# A nanobody against a nuclear transport factor 2 family protein

The binder covers a surface where a helix lies beside a strand, with a short loop joining them. This patch mixes small hydrophobic side chains with polar and charged ones, and belongs to a nuclear transport factor 2 family protein from Actinomycetes. All structures and binding effects here come from calculation rather than experiment.

Target sequence: MLHVPGRSTNTGDHAGREAVVGFVVKAATLSQGTLKLHVHRVLADDEAAVALATYTATRPDREVPLENNLAHVITMRDGRIAESWLHSRDQYEVDAFWGE

Starting nanobody: QVQLVESGGGLVQTGDSLRLSCAASGRSFSDYILGWFRQAPGKERELVAAIIVRYGAAYYADFAKGRFTISRDNAKNMLYLRMSSLKPEDTAVYYCAAHDDRTISFLPEDFDYWGQGTQVTVSS

Here is the predicted structure of the unmutated complex.
Amino acid sequence: MLHVPGRSTNTGDHAGREAVVGFVVKAATLSQGTLKLHVHRVLADDEAAVALATYTATRPDREVPLENNLAHVITMRDGRIAESWLHSRDQYEVDAFWGE
Amino acid sequence: QVQLVESGGGLVQTGDSLRLSCAASGRSFSDYILGWFRQAPGKERELVAAIIVRYGAAYYADFAKGRFTISRDNAKNMLYLRMSSLKPEDTAVYYCAAHDDRTISFLPEDFDYWGQGTQVTVSS
């Protein structure tokens, strides 16, 4: 199916922003409130959205802060988020930072 | 232009509950993060809880989870902090604060607007 933009992208833009913000709020617990997120852009239509964002975080037992560029992909059904994936610039760095 | 005014502080006993209020004025806060911070004597200001108004998402510091609830009344432009099971270590000046949500952050240095604070004292 060729990508055909919907008549209204406002719903997809909001859903994309809401999804990445929701992830960040949950992740803020692991960083003890040091996490910062900036959403650069949301690309969306009626069925899907991709939020392009950068976040930074620190942890006491990590010498170097994490800076992660990510694409948060969601699908929508009935105006609600149905599925969600995160694609990080460097998943190995991310896993090392958040892992034990 | 923007004003945040806290109220509801006072002297209470260990185990009591207390609700703090913050009257916000001067603009719409629909695109804001609103938060409660506290500062005990000799300590740095620390986050208690925050709400991202646009999404209704709340973050709580570890010490506040299960005991404190942040909430908002959009019609009245009020932010609340309900505190229960209060302990002497909760004694502090409590501040209401706000910053716009273009960057999602709960760090005190990223908040642009602050109230004057309300004292909460918890006796044993």

Numbering runs sequentially along each chain, without an antibody numbering scheme. Substitutions are always in the binder. Each variant is made from and compared with the reference, the best design so far.

## 1. Y55L and Y59F

In CDR2, Y55 rests on the target's H14, R17, E18 and V21, and Y59 on its A28 and G33. How do Y55L and Y59F fare together?

Predicted binding is weaker. F59 keeps its neighbours and adds target T29, but L55 retains only V21, and binder L107 leaves target K36. Leucine may be too small to span the helix surface.

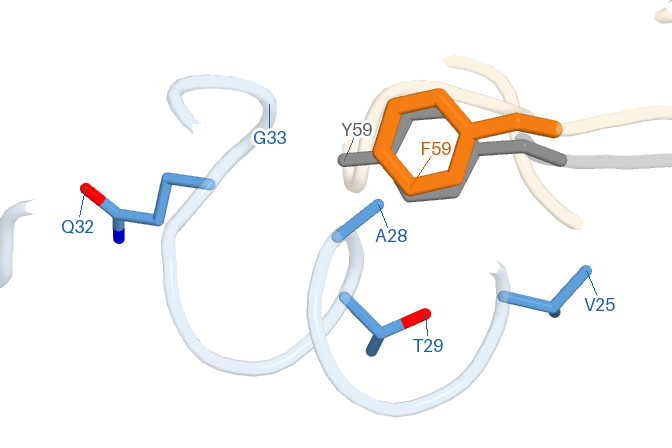
Y59F near target A28, T29 and G33, with the old side chain gray, the new one orange and target residues blue. Throughout, dashed lines are the polar contacts of just the one model drawn; the discussion ignores those that don't recur across predictions.

## 2. R102G

R102, in CDR3, forms a backbone hydrogen bond to target H38. What does R102G do?

It is predicted to improve binding and joins the reference. The hydrogen bond survives, while binder I104 stops packing against target L37. The contacts do not explain the gain; glycine may let the loop bend more comfortably.

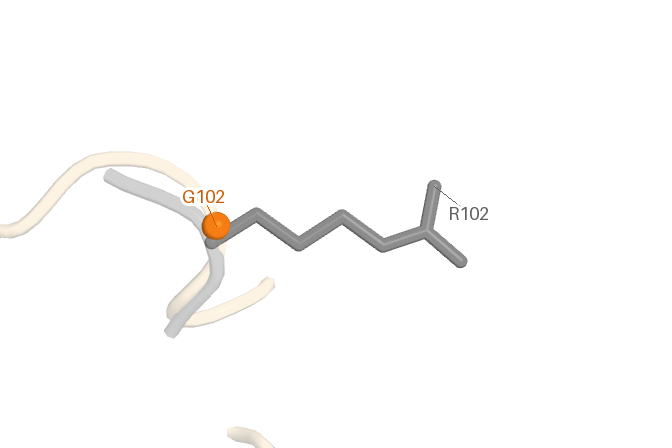
R102G, with no target residue close enough to draw.

## 3. S28G, A58P and G102R

Binder S28 has no steady contact, A58 grazes target V25, and G102 bonds to target H38. What follows from S28G, A58P and G102R?

The set is predicted to impair binding. Contacts at 28 and 58 are unchanged, but R102 only brushes H38. This agrees with a preference for glycine, though proline could also contribute.

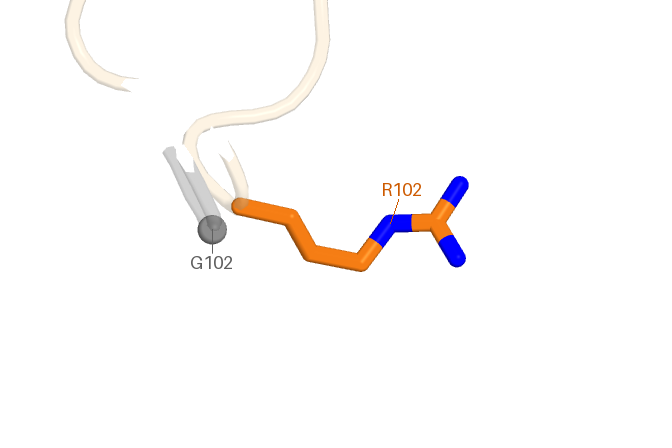
G102R, with no target residue near enough to show.

## 4. G102E, S105Y and L107F

Beyond G102 and its bond to target H38, S105 skims target L35 and K36, and L107 skims G33 and T34. What happens with G102E, S105Y and L107F?

Predicted binding is far weaker, and no reliable pose emerges. Enlarging all these side chains may crowd CDR3 against the target.

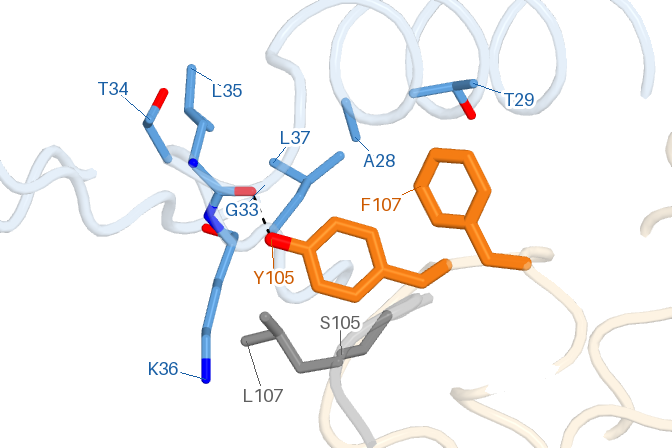
S105Y and L107F beside target G33, T34, L35 and K36.

## 5. I104L and L107S

I104 touches target V24 and pairs backbone to backbone with L37, while L107 lightly meets the target's loop. How do I104L and L107S compare?

They are predicted to be very harmful, leaving the binder's placement uncertain. Serine may remove hydrophobic support for CDR3, but this pair cannot separate the two effects.

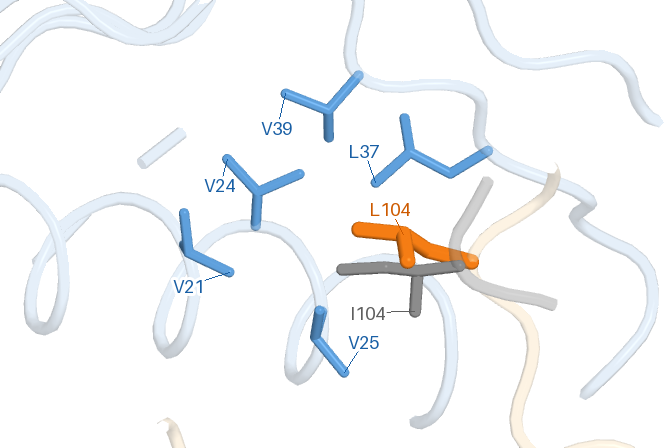
I104L among target V21, V24, L37 and V39.

## 6. A57L, G102I and S105G

A57 grazes target V21 and V25, G102 bonds to H38, and S105 grazes L35 and K36. What is the effect of A57L, G102I and S105G?

Predicted binding falls sharply, with no dependable pose. Moving a glycine and inserting a β-branched residue could change the shapes CDR3 adopts.

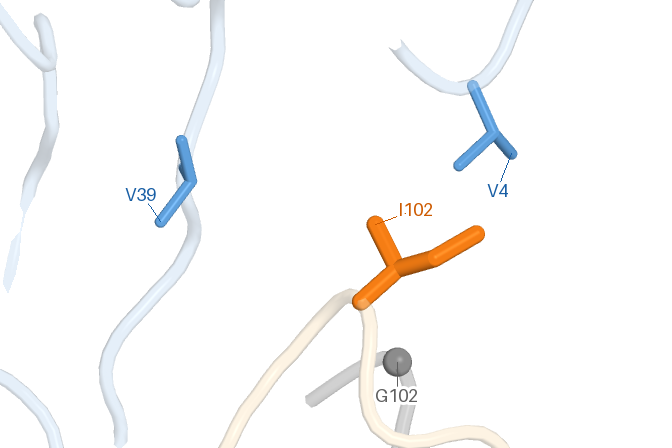
G102I near target V4 and V39.

## 7. T103I

T103 makes only glancing contact with target L37 and H38. Does T103I matter?

It is predicted to be harmless but brings no clear gain, so the reference stays. I103 lies against target K36 and H38, while G102 loses its hydrogen bond and Y55 shifts from target H14 and E18 to V20. Gains and losses appear to cancel.

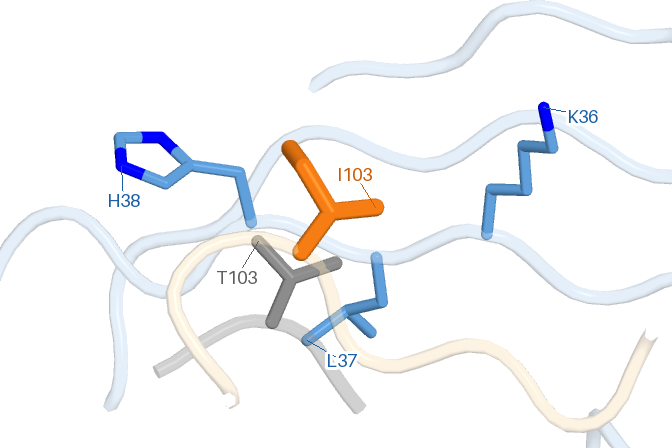
T103I beside target K36, L37 and H38.

## 8. D100R, S105G and D110Y

D100 has no steady contact, S105 brushes target L35 and K36, and D110 forms a salt bridge with K36. Where do D100R, S105G and D110Y lead?

They are predicted to impair binding greatly. Y110 touches K36 but cannot pair with its charge, and binder F106 loses target V24. Removing acids and adding an arginine probably suits this lysine poorly.

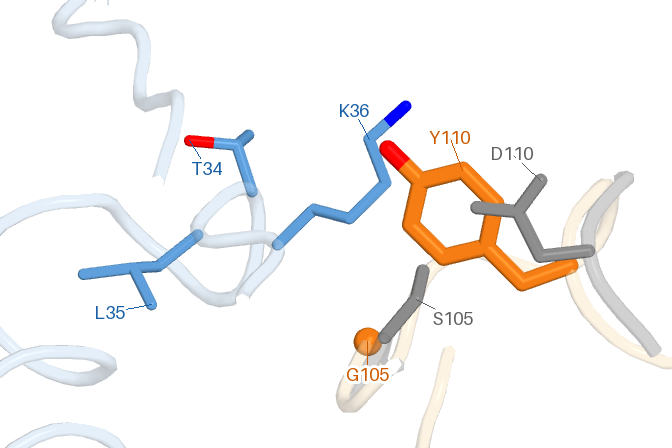
D110Y and S105G near target T34, L35 and K36.

## 9. Y55D, G102Q and T103S

Y55 covers the target helix from H14 to V21, while G102 and T103 sit by target H38. What results from Y55D, G102Q and T103S?

Predicted binding is weaker. D55 gains a salt bridge to target R17 but gives up H14 and E18. Q102 keeps the backbone bond, and binder F106 leaves target V24. An exposed charge pair may not repay the lost aromatic coverage.

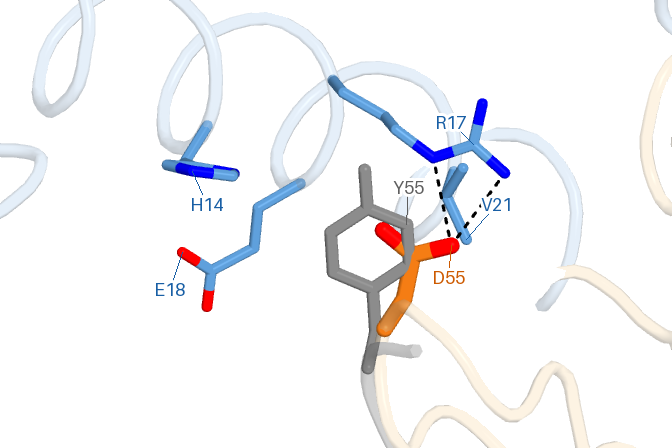
Y55D with target H14, R17, E18 and V21.

## 10. Y55H, Y59E and T103V

Y55 lies along the target helix, and T103 grazes the strand. In the reference, Y59 contacts target A28, T29 and G33 and hydrogen-bonds to the G33 backbone. How do Y55H, Y59E and T103V perform?

The combination is predicted to be strongly harmful, and no convincing pose forms. Glutamate would put a charge against a largely nonpolar spot, one plausible cause.

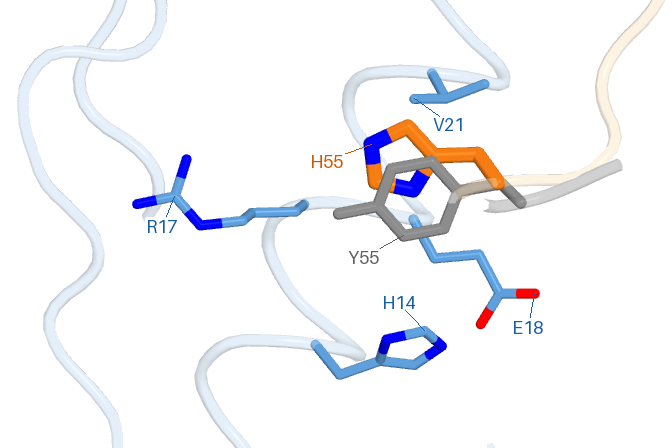
Y55H near target H14, R17, E18 and V21, with the variant laid onto the earlier design's pose.

## 11. F106V

F106 sits against target V24 and A28. What does F106V change?

This substitution alone is predicted to impair binding severely, with no reliable pose. Valine is hydrophobic too, but probably too short to fill the space beside the target's small alanine.

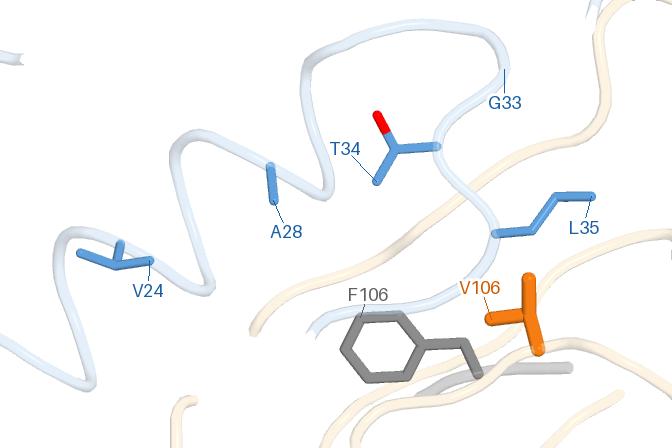
F106V near target V24, A28 and L35.

## 12. Y59V and F106L

Y59 and F106 both meet target A28, with Y59 also reaching G33 and F106 reaching V24. What comes of Y59V and F106L?

Predicted binding is much weaker, and the pose is uncertain. Losing both rings probably leaves this end of the helix poorly covered.

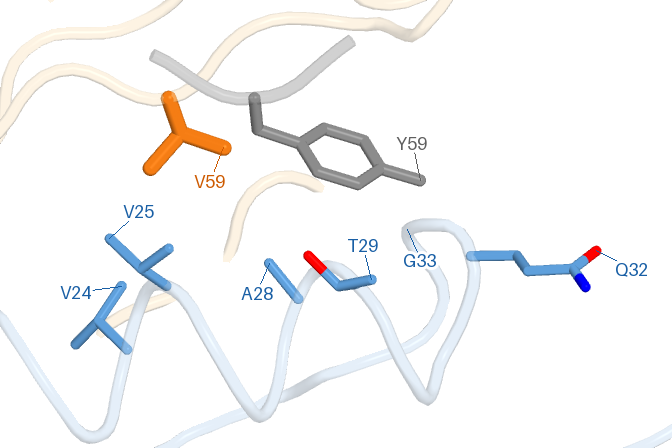
Y59V near target A28, T29 and G33.

## 13. G102Y and L107A

G102 bonds to target H38, and L107 skims G33 and T34. How does the design respond to G102Y and L107A?

A large loss of binding is predicted. Y102 keeps the bond and packs against H38, but binder I104 and F106 both leave target V24. A rim contact may come at the expense of central packing.

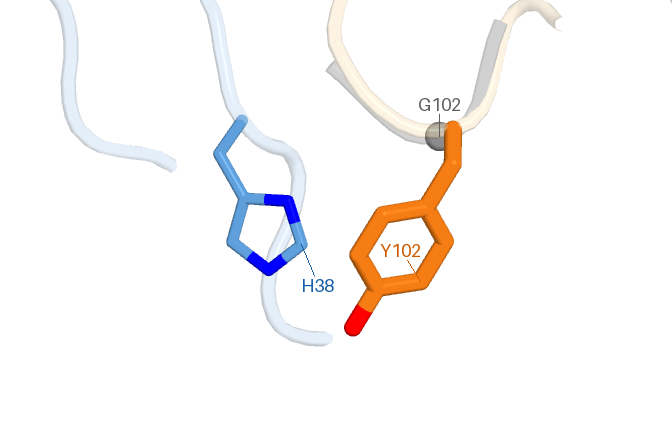
G102Y beside target H38.

## 14. D31N and I104L

D31, in CDR1, has no steady contact; I104 touches target V24 and the L37 backbone. What do D31N and I104L bring?

The pair is predicted to be helpful and enters the reference. N31 stays clear of the target, while L104 keeps the old contacts and adds packing on L37. Leucine may fit better between helix and strand, which casts suspicion on L107S in variant 5.

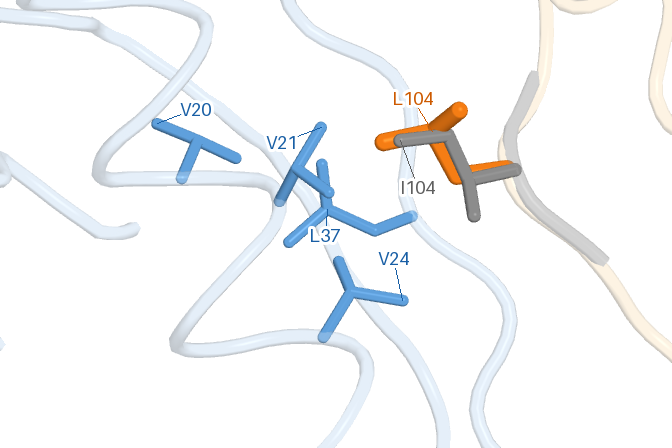
I104L among target V20, V21, V24 and L37.

## 15. Y55N, Y59S and D110H

Y55 and Y59 cover the target helix, and D110 pairs with target K36. What is expected of Y55N, Y59S and D110H?

Predicted binding is far weaker, without a trustworthy pose. Both rings and the acidic partner disappear together, so their shares of the loss are unknown.

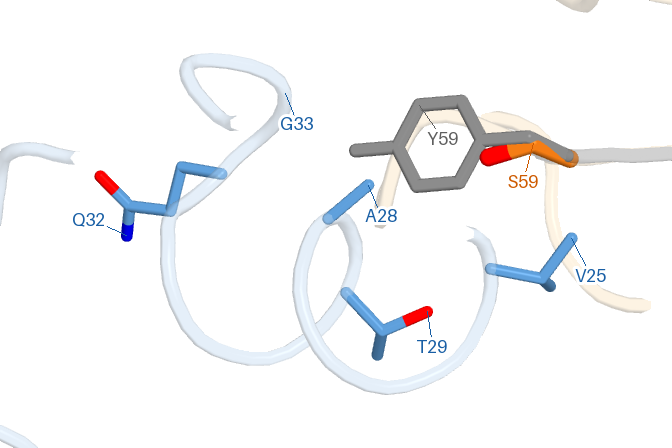
Y59S near target A28, T29 and G33, with the variant superimposed on the earlier design's pose.

## 16. F106I

F106 still rests on target V24 and A28. How does F106I fare?

It is predicted to be very harmful, and the binder finds no settled pose. Taken with the valine and leucine variants, this suggests that the site needs a broad, flat ring.

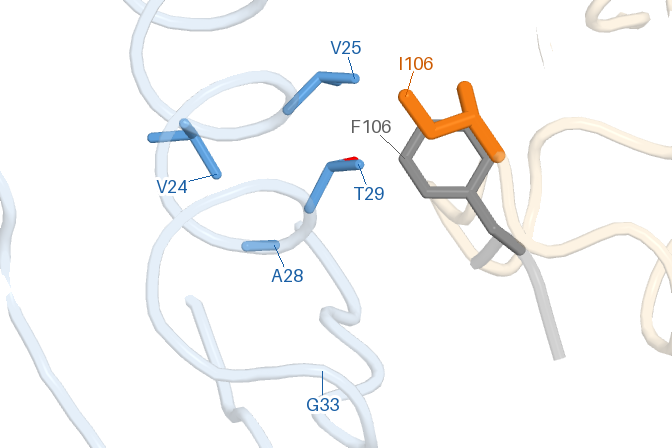
F106I near target V24, V25 and A28.

## 17. S28G, L104Y and P108E

Binder S28 and P108 lack steady contacts, while L104 packs against target V24 and L37. What do S28G, L104Y and P108E do?

They are predicted to improve binding and are kept. Y104 preserves the backbone pairing and extends to target V21 and V39, although binder S105 leaves target K36. G28 and E108 make no steady contact, so fuller packing by tyrosine is the likeliest explanation, though it is not tested alone.

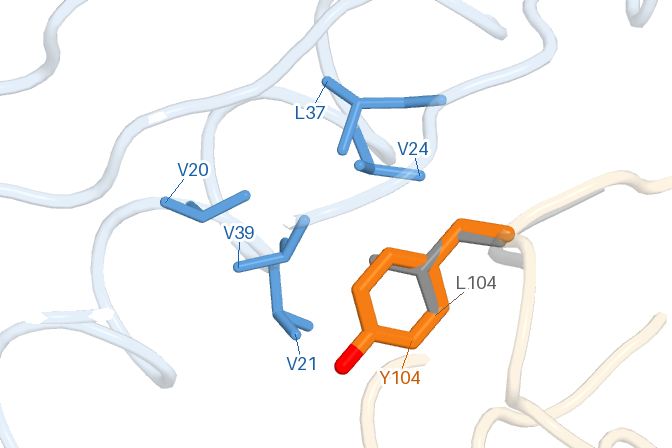
L104Y among target V21, V24, L37 and V39.

## What this target wants

The best design is variant 17, carrying S28G, D31N, R102G, I104Y and P108E. Its predicted binding is far stronger than the starting nanobody's, and its interface is modelled with confidence.

Final sequence: QVQLVESGGGLVQTGDSLRLSCAASGRGFSNYILGWFRQAPGKERELVAAIIVRYGAAYYADFAKGRFTISRDNAKNMLYLRMSSLKPEDTAVYYCAAHDDGTYSFLEEDFDYWGQGTQVTVSS

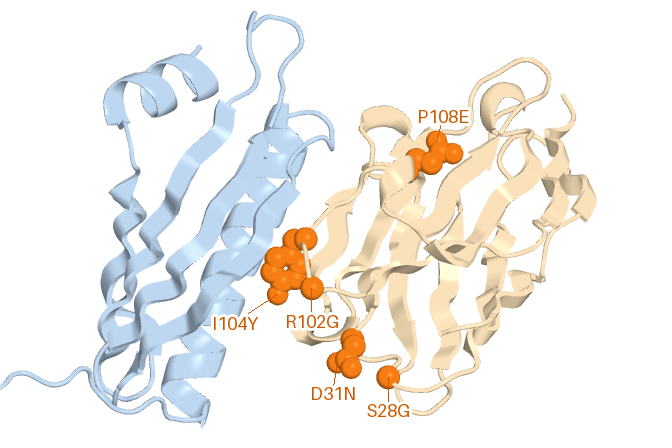
The final complex, with the target pale blue, the binder pale orange and side chains that differ from the start as orange spheres.

The predictions favor aromatic side chains over the target's hydrophobic patch. Binder Y104 spans target V21, V24, L37 and V39 while pairing with the strand's backbone, and F106 covers V24 and A28. In CDR2, Y55 lies along the target helix and Y59 meets its end, bonding to G33.

Around this core, they favor glycine at binder position 102 and an acid at 110 facing target K36. Leucine at 107 seems worth keeping despite its light contact, though it is only ever changed alongside other residues.

The clearest thing to avoid is a smaller aliphatic side chain at 106. Variants that replace the CDR2 tyrosines, remove the acid at 110 or restore bulk at 102 also have weaker predicted binding, even when they gain a contact at the rim.